# Reading a nanobody interface, one substitution at a time

The target is an addiction module toxin of the RelE/StbE family from Helicobacter, possibly one domain of it: MKVQNQRVFLELKKLCQMTSLFKRMLKSLNPQDLSKLKIMIRTILSGKQLPRNYAKHPLKSQATYLDCHVRPDLVLIYRHDNSGLLLVDLGKHNKVFKK

The starting binder is a nanobody, numbered straight along its chain: QVQLVESGGGPVEAGGSLRLSCAASGRISNNYIMAWFRQAPGKEREFLSVLSWAVGILSIADSVKGRFTMSRDPAKITVYLQMNGLKPEDTAVYYCAARPFGGDDDVDFDDSWADWGQGTQVTVSS

This is the structural model for those sequences.
């Protein structure tokens, strides 16, 4: 529902930075995936994010980029460094990693 | 509940630097976020930066990016706001705030900051 996506957007805006791509994907996310994304963000913020998954990333040339699976076929790409937390991309595995 | 005490404010010349401290008492845990705000006379409170106790800096407002940084020292249970290149426009009372996150549907993630310090005055002269 758009109202819930907008609420999550406004809150994330207070907690981290987001690319235009991530913002677009967030606004179209279905309610089930939105709930899973919220859980994943809390996991990241609490320091309990599991170690990076095995698969090689097309982003390895920028070693600060991380990925996590919000669900098996929905991937979040993010960066966390001394400038803060940046949410970069959100989408299906094959779309995210072919970039 | 967490009690917060800011310190390190005071007068400073334009172009100068200050480091504000926010000492926390009570139990801080990895599910807390900490933030700095400021309020100038006649203006609304302005968000400046936010940090997760567990993972560090999360965001800095565009208005102060490049000049202000936020950090923490777990051993002293303290967060800091390092302010460089200060301008008269930075004159305000600076507040530290804390809230837990996660755990319930809460999160609203929203602006329910549970604990606030009493503030420290920063005055930047030209």
């Amino acid at each position: 529902m758009k109202v819930q996506n907008q609420r999550v957007f406004l809150e994330l805006k207070k907690l981290c930075q987001m690319t235009s791509l991530f913002k677009r994907m967030l606004k179209s996310l279905n309610p089930q995936d939105l709930s899973k994304l919220k859980i994943m963000i809390r996991t990241i913020l609490s320091g309990k994010q599991l170690p990076r998954n095995y698969a090689k990333h097309p982003l390895k040339s920028q070693a600060t980029y991380l990925d996590c699976h919000v669900r098996p076929d929905l991937v979040l790409i993010y960066r966390h460094d001394n400038s803060g937390l940046l949410l970069v991309d959100l989408g299906k595995h094959n779309k995210v990693f072919k970039k | 509940q967490v009690q917060l005490v800011e310190s390190g404010g005071g007068p400073v010349e334009a172009g100068g630097s200050l480091r504000l401290s926010c000492a926390a008492s009570g139990r801080i845990s990895n599910n807390y976020i900490m933030a700095w705000f400021r309020q100038a006379p006649g203006k609304e409170r302005e968000f400046l930066s936010v940090l997760s106790w567990a993972v560090g800096i999360l965001s800095i407002a565009d208005s102060v990016k490049g000049r202000f940084t936020m950090s923490r020292d777990p051993a002293k249970i303290t967060v800091y706001l390092q302010m460089n290149g200060l301008k008269p426009e930075d004159t305000a009372v600076y507040y530290c705030a804390a809230r837990p996150f996660g755990g319930d549907d809460d999160v609203d993630f929203d602006d329910s900051w549970a604990d606030w310090g009493q503030g420290t005055q920063v005055t930047v002269s030209s």

Every structure here is a computed model, and every binding outcome is a prediction too, made by scoring those modelled interfaces; nothing is measured.

## 1. Isoleucine 57 to threonine

What happens when the binder's isoleucine 57, in the second binding loop (CDR2), becomes threonine? The modelled interaction gets much weaker, and the starting design stays the reference. Ile57 makes a hydrogen bond to the target's His80 through its backbone, while its side chain rests against Asn82 and Gly84. Thr57 keeps the backbone bond but loses both side-chain contacts. The likely reason is that threonine is smaller and more polar, so it offers less greasy surface here.

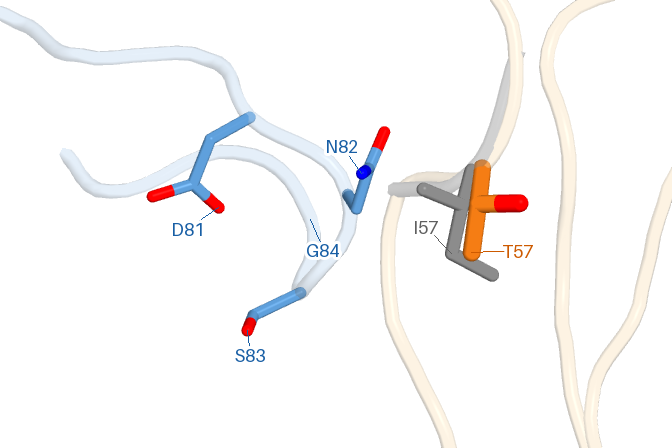
Isoleucine 57 to threonine, with the old side chain in gray, the new one in orange and target residues, including Asn82 and Gly84, in blue. The close-ups each come from a single predicted structure, whose polar contacts are dashed; only those that persist from model to model count as bonds in the text.

## 2. Asparagine 30 to arginine, with leucine 58 to valine

Can the binder take arginine at position 30 in CDR1 and valine at position 58 in CDR2 together? By the score, this pair is far inferior to the reference, which is kept. Asn30 only grazes the target's Leu45 and Ser46. Leu58 does more: it sits against Leu45 and Leu85 and shares a backbone-to-backbone hydrogen bond with Leu85. The model cannot place either new residue reliably. Valine's shorter side chain may fill the space beside the two leucines less well, but the arginine could be at fault instead.

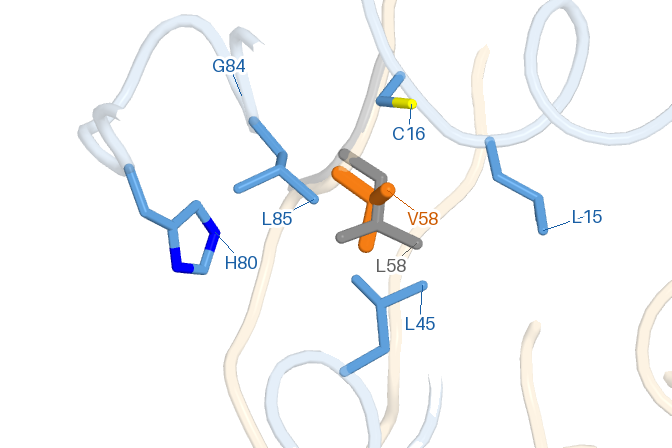
Leucine 58 to valine, shown near the target's Leu45 and Leu85.

## 3. Alanine 54 to serine, with phenylalanine 109 to threonine

How does the interface respond to serine at 54 in CDR2 and threonine at 109 in CDR3? The modelled interface deteriorates sharply, so the reference does not change. In the reference, Ala54 lies against the target's Ser46, and the ring of Phe109 covers Glu11 and Lys38. Neither replacement has a trustworthy modelled position. Threonine has no aromatic ring and much less surface, which may matter, though the two substitutions cannot be judged separately.

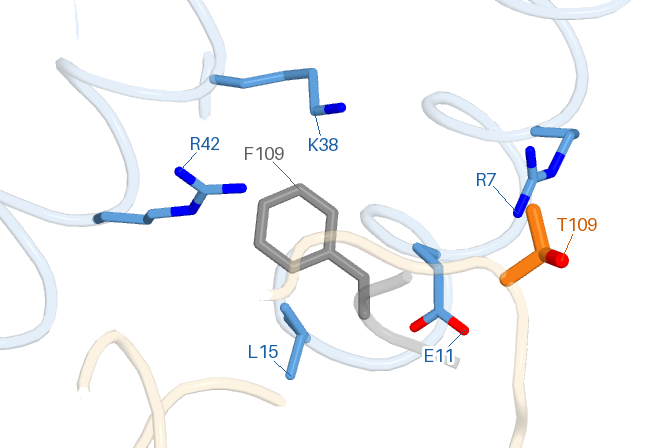
Phenylalanine 109 to threonine, with the variant laid onto the earlier design's pose near the target's Glu11 and Lys38.

## 4. Leucine 58 to glycine, with phenylalanine 101 to arginine

What if Leu58 in CDR2 shrinks to glycine while Phe101 in CDR3 becomes arginine? The variant ranks far lower, and the starting design remains the reference. Leu58 contributes its contacts with the target's Leu45 and Leu85, and Phe101 covers Arg42, Leu45 and Ser46. After the change, the model is unsure where either residue goes. One plausible cause is charge: Arg101 would bring a second positive group towards Arg42. Glycine also has no side chain to replace leucine's, so the blame stays shared.

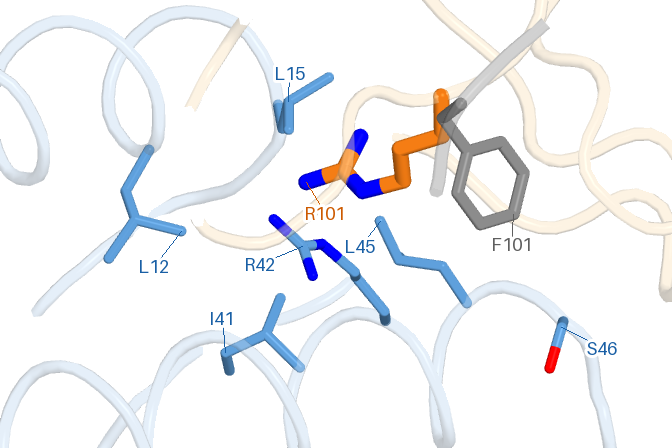
Phenylalanine 101 to arginine, with the variant laid onto the earlier design's pose near the target's Arg42, Leu45 and Ser46.

## 5. Isoleucine 33 to valine, with valine 107 to leucine

Does it help to trim Ile33 in CDR1 to valine and extend Val107 in CDR3 to leucine? This design is a better predicted binder, and it becomes the new reference. Ile33 merely brushes the target's Leu15, whereas Val33 rests firmly against it. At 107, the contact moves from Arg42 to Lys38. Both substitutions keep greasy side chains and only adjust their size, which may improve the fit. Which of them matters more is not known.

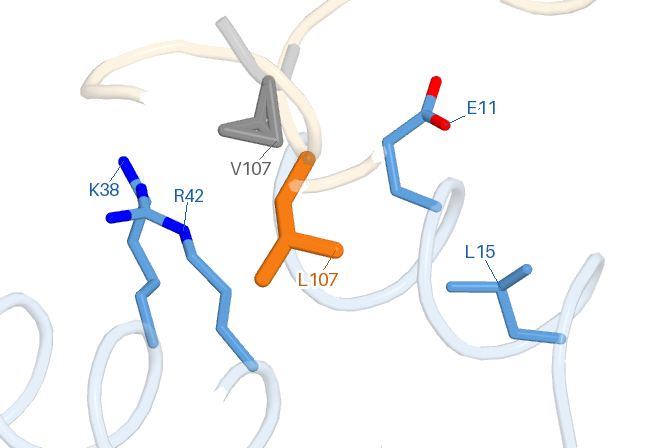
Valine 107 to leucine, shown near the target's Lys38 and Arg42.

## 6. Alanine 54 to glutamine, with isoleucine 57 to asparagine

Will CDR2 accept two polar side chains, glutamine at 54 and asparagine at 57? The modelled interaction gets far weaker, and the design from step 5 stays the reference. There, Ala54 touches the target's Ser46, while Ile57 combines its backbone bond to His80 with side-chain contact on Asn82. Neither new residue settles into a dependable position. Glutamine is much bulkier than alanine and asparagine is more polar than isoleucine, so either could disturb the fit.

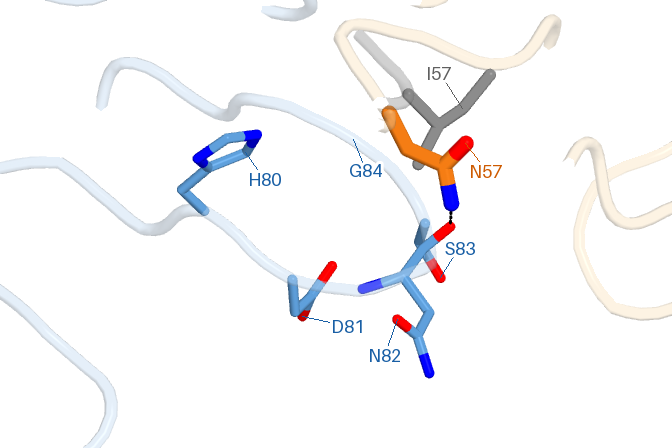
Isoleucine 57 to asparagine, shown near the target's His80 and Asn82.

## 7. Serine 52 to tryptophan

Is there room for a tryptophan in place of serine 52 in CDR2? The modelled interface deteriorates badly, and the reference holds. Ser52 uses its side chain to hydrogen-bond to the backbone of the target's Leu45. With Trp52 the model gives no reliable placement, so that bond can no longer be counted on. Size is the likely problem, since tryptophan is far larger than serine. This time a single substitution carries the whole loss.

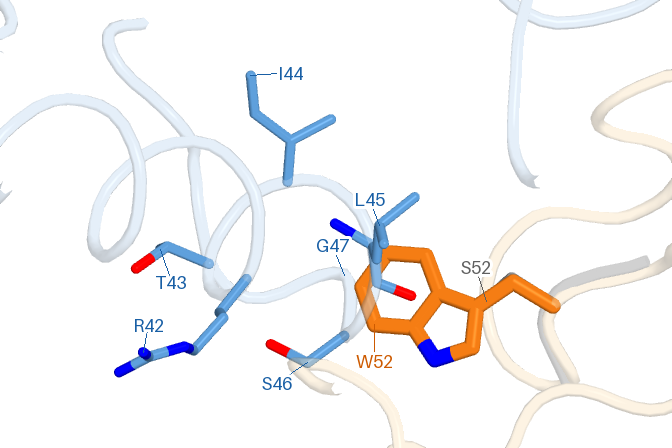
Serine 52 to tryptophan, with the variant laid onto the earlier design's pose near the target's Leu45.

## 8. Leucine 107 to tyrosine, with phenylalanine 109 to histidine

Could two other ring-bearing residues, tyrosine at 107 and histidine at 109, serve CDR3 instead? The pair is a much poorer predicted binder, so the reference is unchanged. Leu107 lies along the target's Lys38, and Phe109 now makes only slight contact with Glu11. Both replacements are left without a clear modelled position. They are more polar than the residues they replace, which may cost greasy contact, but the individual effects remain tangled.

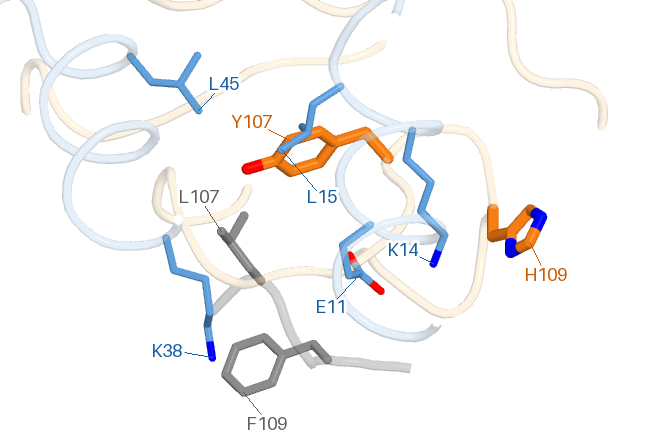
Leucine 107 to tyrosine and phenylalanine 109 to histidine, with the variant laid onto the earlier design's pose near the target's Glu11 and Lys38.

## 9. Serine 59 to alanine, with phenylalanine 101 to tyrosine

What do alanine at 59 in CDR2 and tyrosine at 101 in CDR3 do together? By the score, the result is far inferior, and the reference stays. Some contacts nevertheless look richer: Ala59 rests against the target's Cys16, where Ser59 touches its surroundings only lightly, and the side chain of Tyr101 hydrogen-bonds to the backbone of Leu45 and Ser46. What disappears is the contact between residue 101 and Arg42. That loss may contribute, but the contacts do not account for so large a drop.

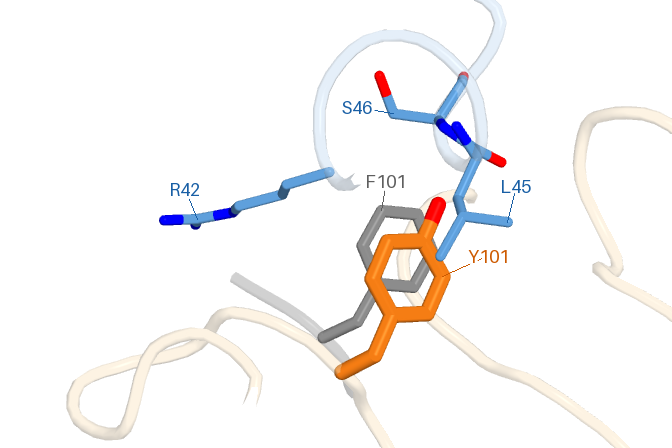
Phenylalanine 101 to tyrosine, shown near the target's Arg42, Leu45 and Ser46.

## 10. Isoleucine 57 to histidine, with aspartate 108 to tyrosine

How does the binder fare with histidine at 57 in CDR2 and tyrosine at 108 in CDR3? It ranks far below the reference, which is retained. Ile57 supplies its backbone bond to the target's His80 and its contact with Asn82, while Asp108 forms a salt bridge with Lys38. Neither new side chain is placed with confidence. Tyrosine is uncharged here and cannot replace the salt bridge, and histidine is more polar than isoleucine; the score does not say which matters more.

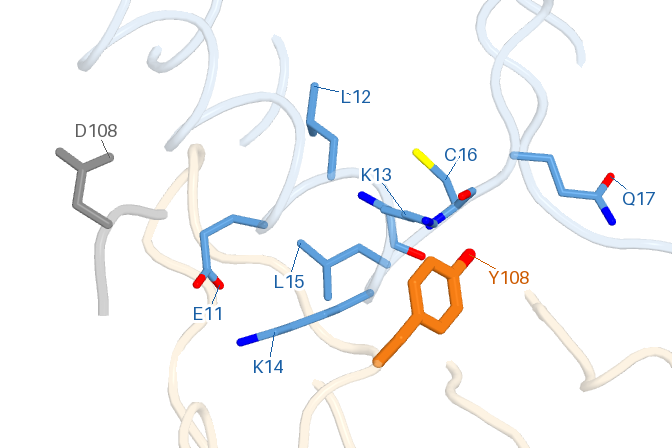
Aspartate 108 to tyrosine, with the variant laid onto the earlier design's pose near the target's Lys14 and Leu15.

## 11. Asparagine 30 to leucine, with aspartate 108 to leucine

Can leucine stand in for both Asn30 in CDR1 and Asp108 in CDR3? The modelled interaction gets weaker, plainly though not drastically, and the reference is kept. Asn30 has little to lose, with only faint contact to the target's Leu45 and Ser46, and Leu30 has no lasting contact at all. Asp108 gives up its salt bridge with Lys38, leaving Leu108 just grazing that lysine. The missing negative charge is a reasonable explanation, although the change at 30 may add to it.

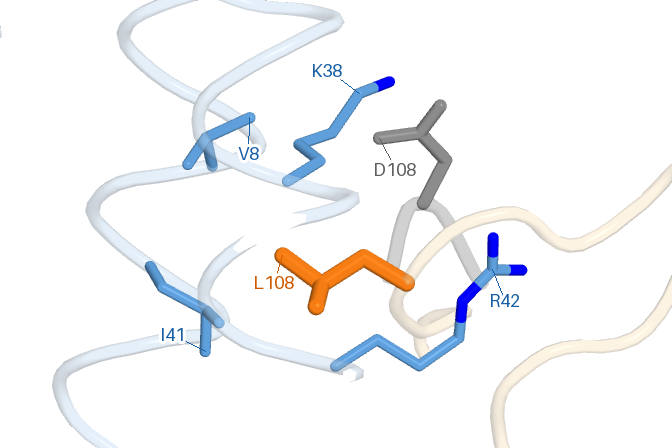
Aspartate 108 to leucine, with the old binder laid onto the new pose near the target's Lys38.

## 12. Valine 55 to isoleucine

What does one extra carbon do at position 55 in CDR2, where valine becomes isoleucine? The modelled interface improves, and this design takes over as the reference. Val55 sits against the target's Leu45 and His80; Ile55 keeps both and adds Ile44. Elsewhere, the binder's Leu107 now reaches Arg42 as well as Lys38. The slightly larger greasy side chain probably covers more of this greasy patch, and here the gain belongs to a single substitution.

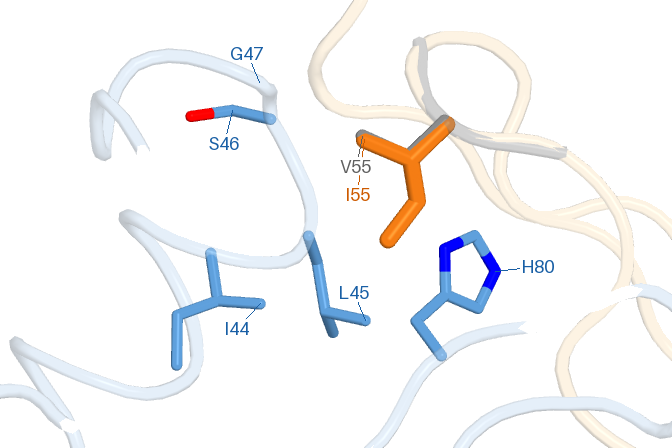
Valine 55 to isoleucine, shown near the target's Ile44, Leu45 and His80.

## 13. Serine 52 to threonine, with serine 59 to threonine

Are two serines in CDR2, at 52 and 59, interchangeable with threonine? The pair is a far poorer predicted binder, and the step 12 design remains the reference. Yet Thr52 keeps the side-chain hydrogen bond to the backbone of the target's Leu45. Ser59 rests on Cys16 and bonds to Gln17, while Thr59 bonds instead to the backbone of Leu15 and Cys16. Threonine's added bulk may strain the fit, but the listed contacts do not really explain the size of the loss.

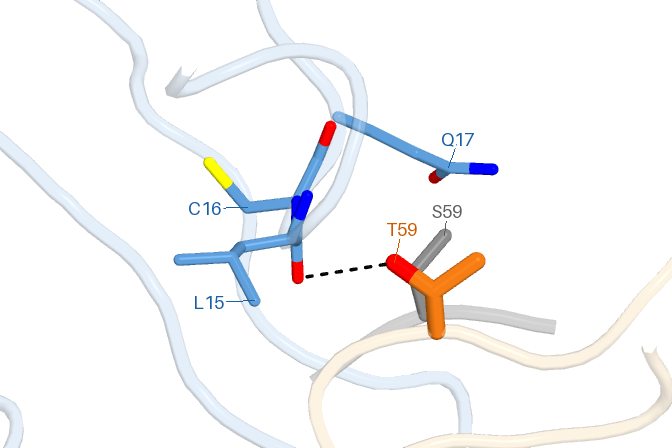
Serine 59 to threonine, shown near the target's Leu15, Cys16 and Gln17.

## 14. Isoleucine 57 to asparagine

And if asparagine replaces Ile57 with nothing else altered? The variant ranks lower, a plain loss, so the reference stands. The backbone bond to the target's His80 survives, and the side chain of Asn57 gains a hydrogen bond to the backbone of Asn82. In exchange, the side-chain packing against Asn82 and Gly84 goes, as does Leu107's contact with Arg42. As with threonine in step 1, a polar side chain seems unable to repay the greasy contact it displaces.

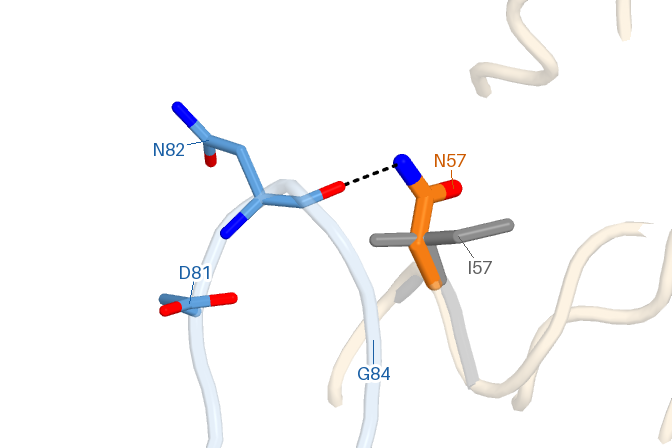
Isoleucine 57 to asparagine, shown near the target's Asn82 and Gly84.

## 15. Isoleucine 57 to phenylalanine, with leucine 58 to tyrosine

Would larger aromatic residues work in CDR2, with phenylalanine at 57 and tyrosine at 58? The modelled interaction becomes far weaker, and the reference is unchanged. Ile57 and Leu58 together touch the target's Asn82, Gly84, Leu45 and Leu85, and each also has a backbone hydrogen bond. The model loses a dependable position for both. Since phenylalanine is itself greasy, bulk is the more likely difficulty at 57, but the pair cannot be separated.

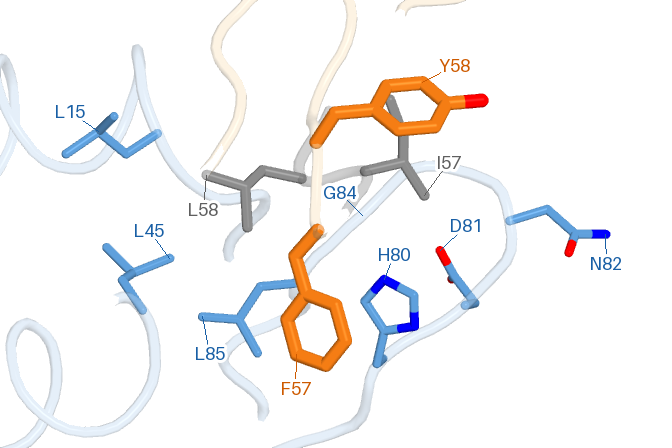
Isoleucine 57 to phenylalanine and leucine 58 to tyrosine, shown near the target's Leu45, Asn82, Gly84 and Leu85.

## 16. Asparagine 31 to serine, with aspartate 104 to glutamate

Does the score notice serine at 31 in CDR1 and glutamate at 104 in CDR3? Hardly: the two designs come out about level, and the reference is not replaced. Residue 31 has no lasting contact with the target before or after. Asp104 forms a salt bridge with Arg42, whereas Glu104, with the same charge on a longer side chain, holds no steady contact. That salt bridge therefore seems to add little to the predicted binding.

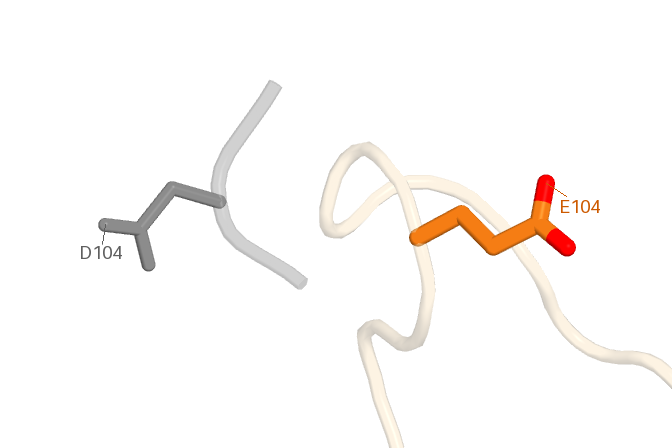
Aspartate 104 to glutamate, with the old binder laid onto the new pose and no target residue close enough to be drawn.

## 17. Aspartate 104 to alanine, with aspartate 110 to phenylalanine

What follows when two acidic residues in CDR3 go, 104 to alanine and 110 to phenylalanine? The modelled interface deteriorates severely, and the reference is kept. The salt bridge from Asp104 to the target's Arg42 is lost. Asp110 sits near Glu11, a like charge, yet removing it brings no visible benefit. The binder also shifts on the target, and Leu107 loses both Lys38 and Arg42. Step 16 suggests the salt bridge alone is not decisive; the large new ring may be what disturbs the fit.

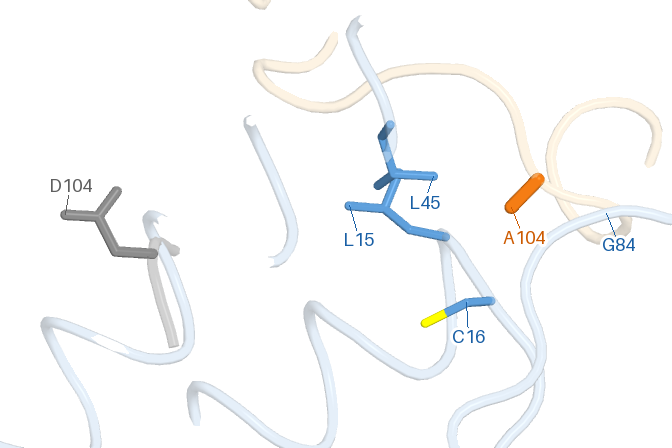
Aspartate 104 to alanine, with the old binder laid onto the new pose near the target's Leu15 and Leu45.

## The best design

The best design overall is the one from step 12. It differs from the start by valine 33, isoleucine 55 and leucine 107, and it is a better predicted binder, with moderate confidence in its modelled interface: QVQLVESGGGPVEAGGSLRLSCAASGRISNNYVMAWFRQAPGKEREFLSVLSWAIGILSIADSVKGRFTMSRDPAKITVYLQMNGLKPEDTAVYYCAARPFGGDDDLDFDDSWADWGQGTQVTVSS

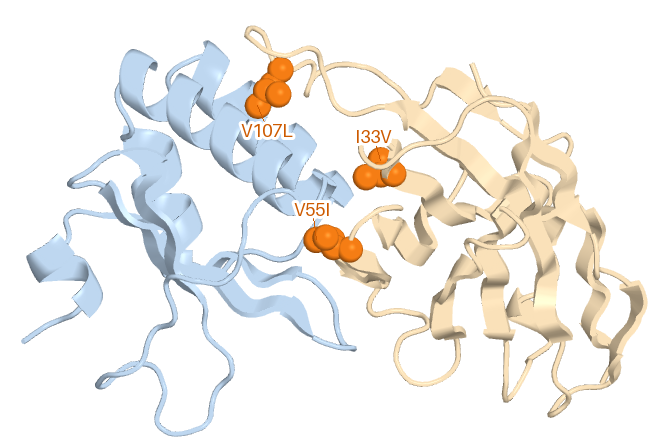
The whole final complex, with the target in pale blue, the binder in pale orange and the side chains that differ from the start as orange spheres.

## What this target wants from a binder

The predictions favor a greasy CDR2 centre. Position 55 does best with isoleucine against Ile44, Leu45 and His80. Position 57 wants a mid-sized greasy side chain beside Asn82 and Gly84: threonine and asparagine each lose on their own, even with the backbone bond to His80 intact. Leucine is the safest choice at 58, although its replacements are only tried in company.

Around that centre, small residues are favored. Tryptophan at 52 is clearly unwelcome, and alanine at 54 and serine at 59 outlast every alternative, again only in paired tests.

In CDR3, phenylalanine at 101 suits Arg42, Leu45 and Ser46, and leucine at 107 suits Lys38 and Arg42. An acidic residue at 108 can pair with Lys38. The salt bridge from 104 looks dispensable. Valine at 33 and leucine at 107 arrive together, so their shares of the gain stay open.

What to avoid is bulk in the tight parts of CDR2, polar side chains where greasy ones are covered, and added positive charge near Arg42. A new hydrogen bond is not enough reason to give up a good fit.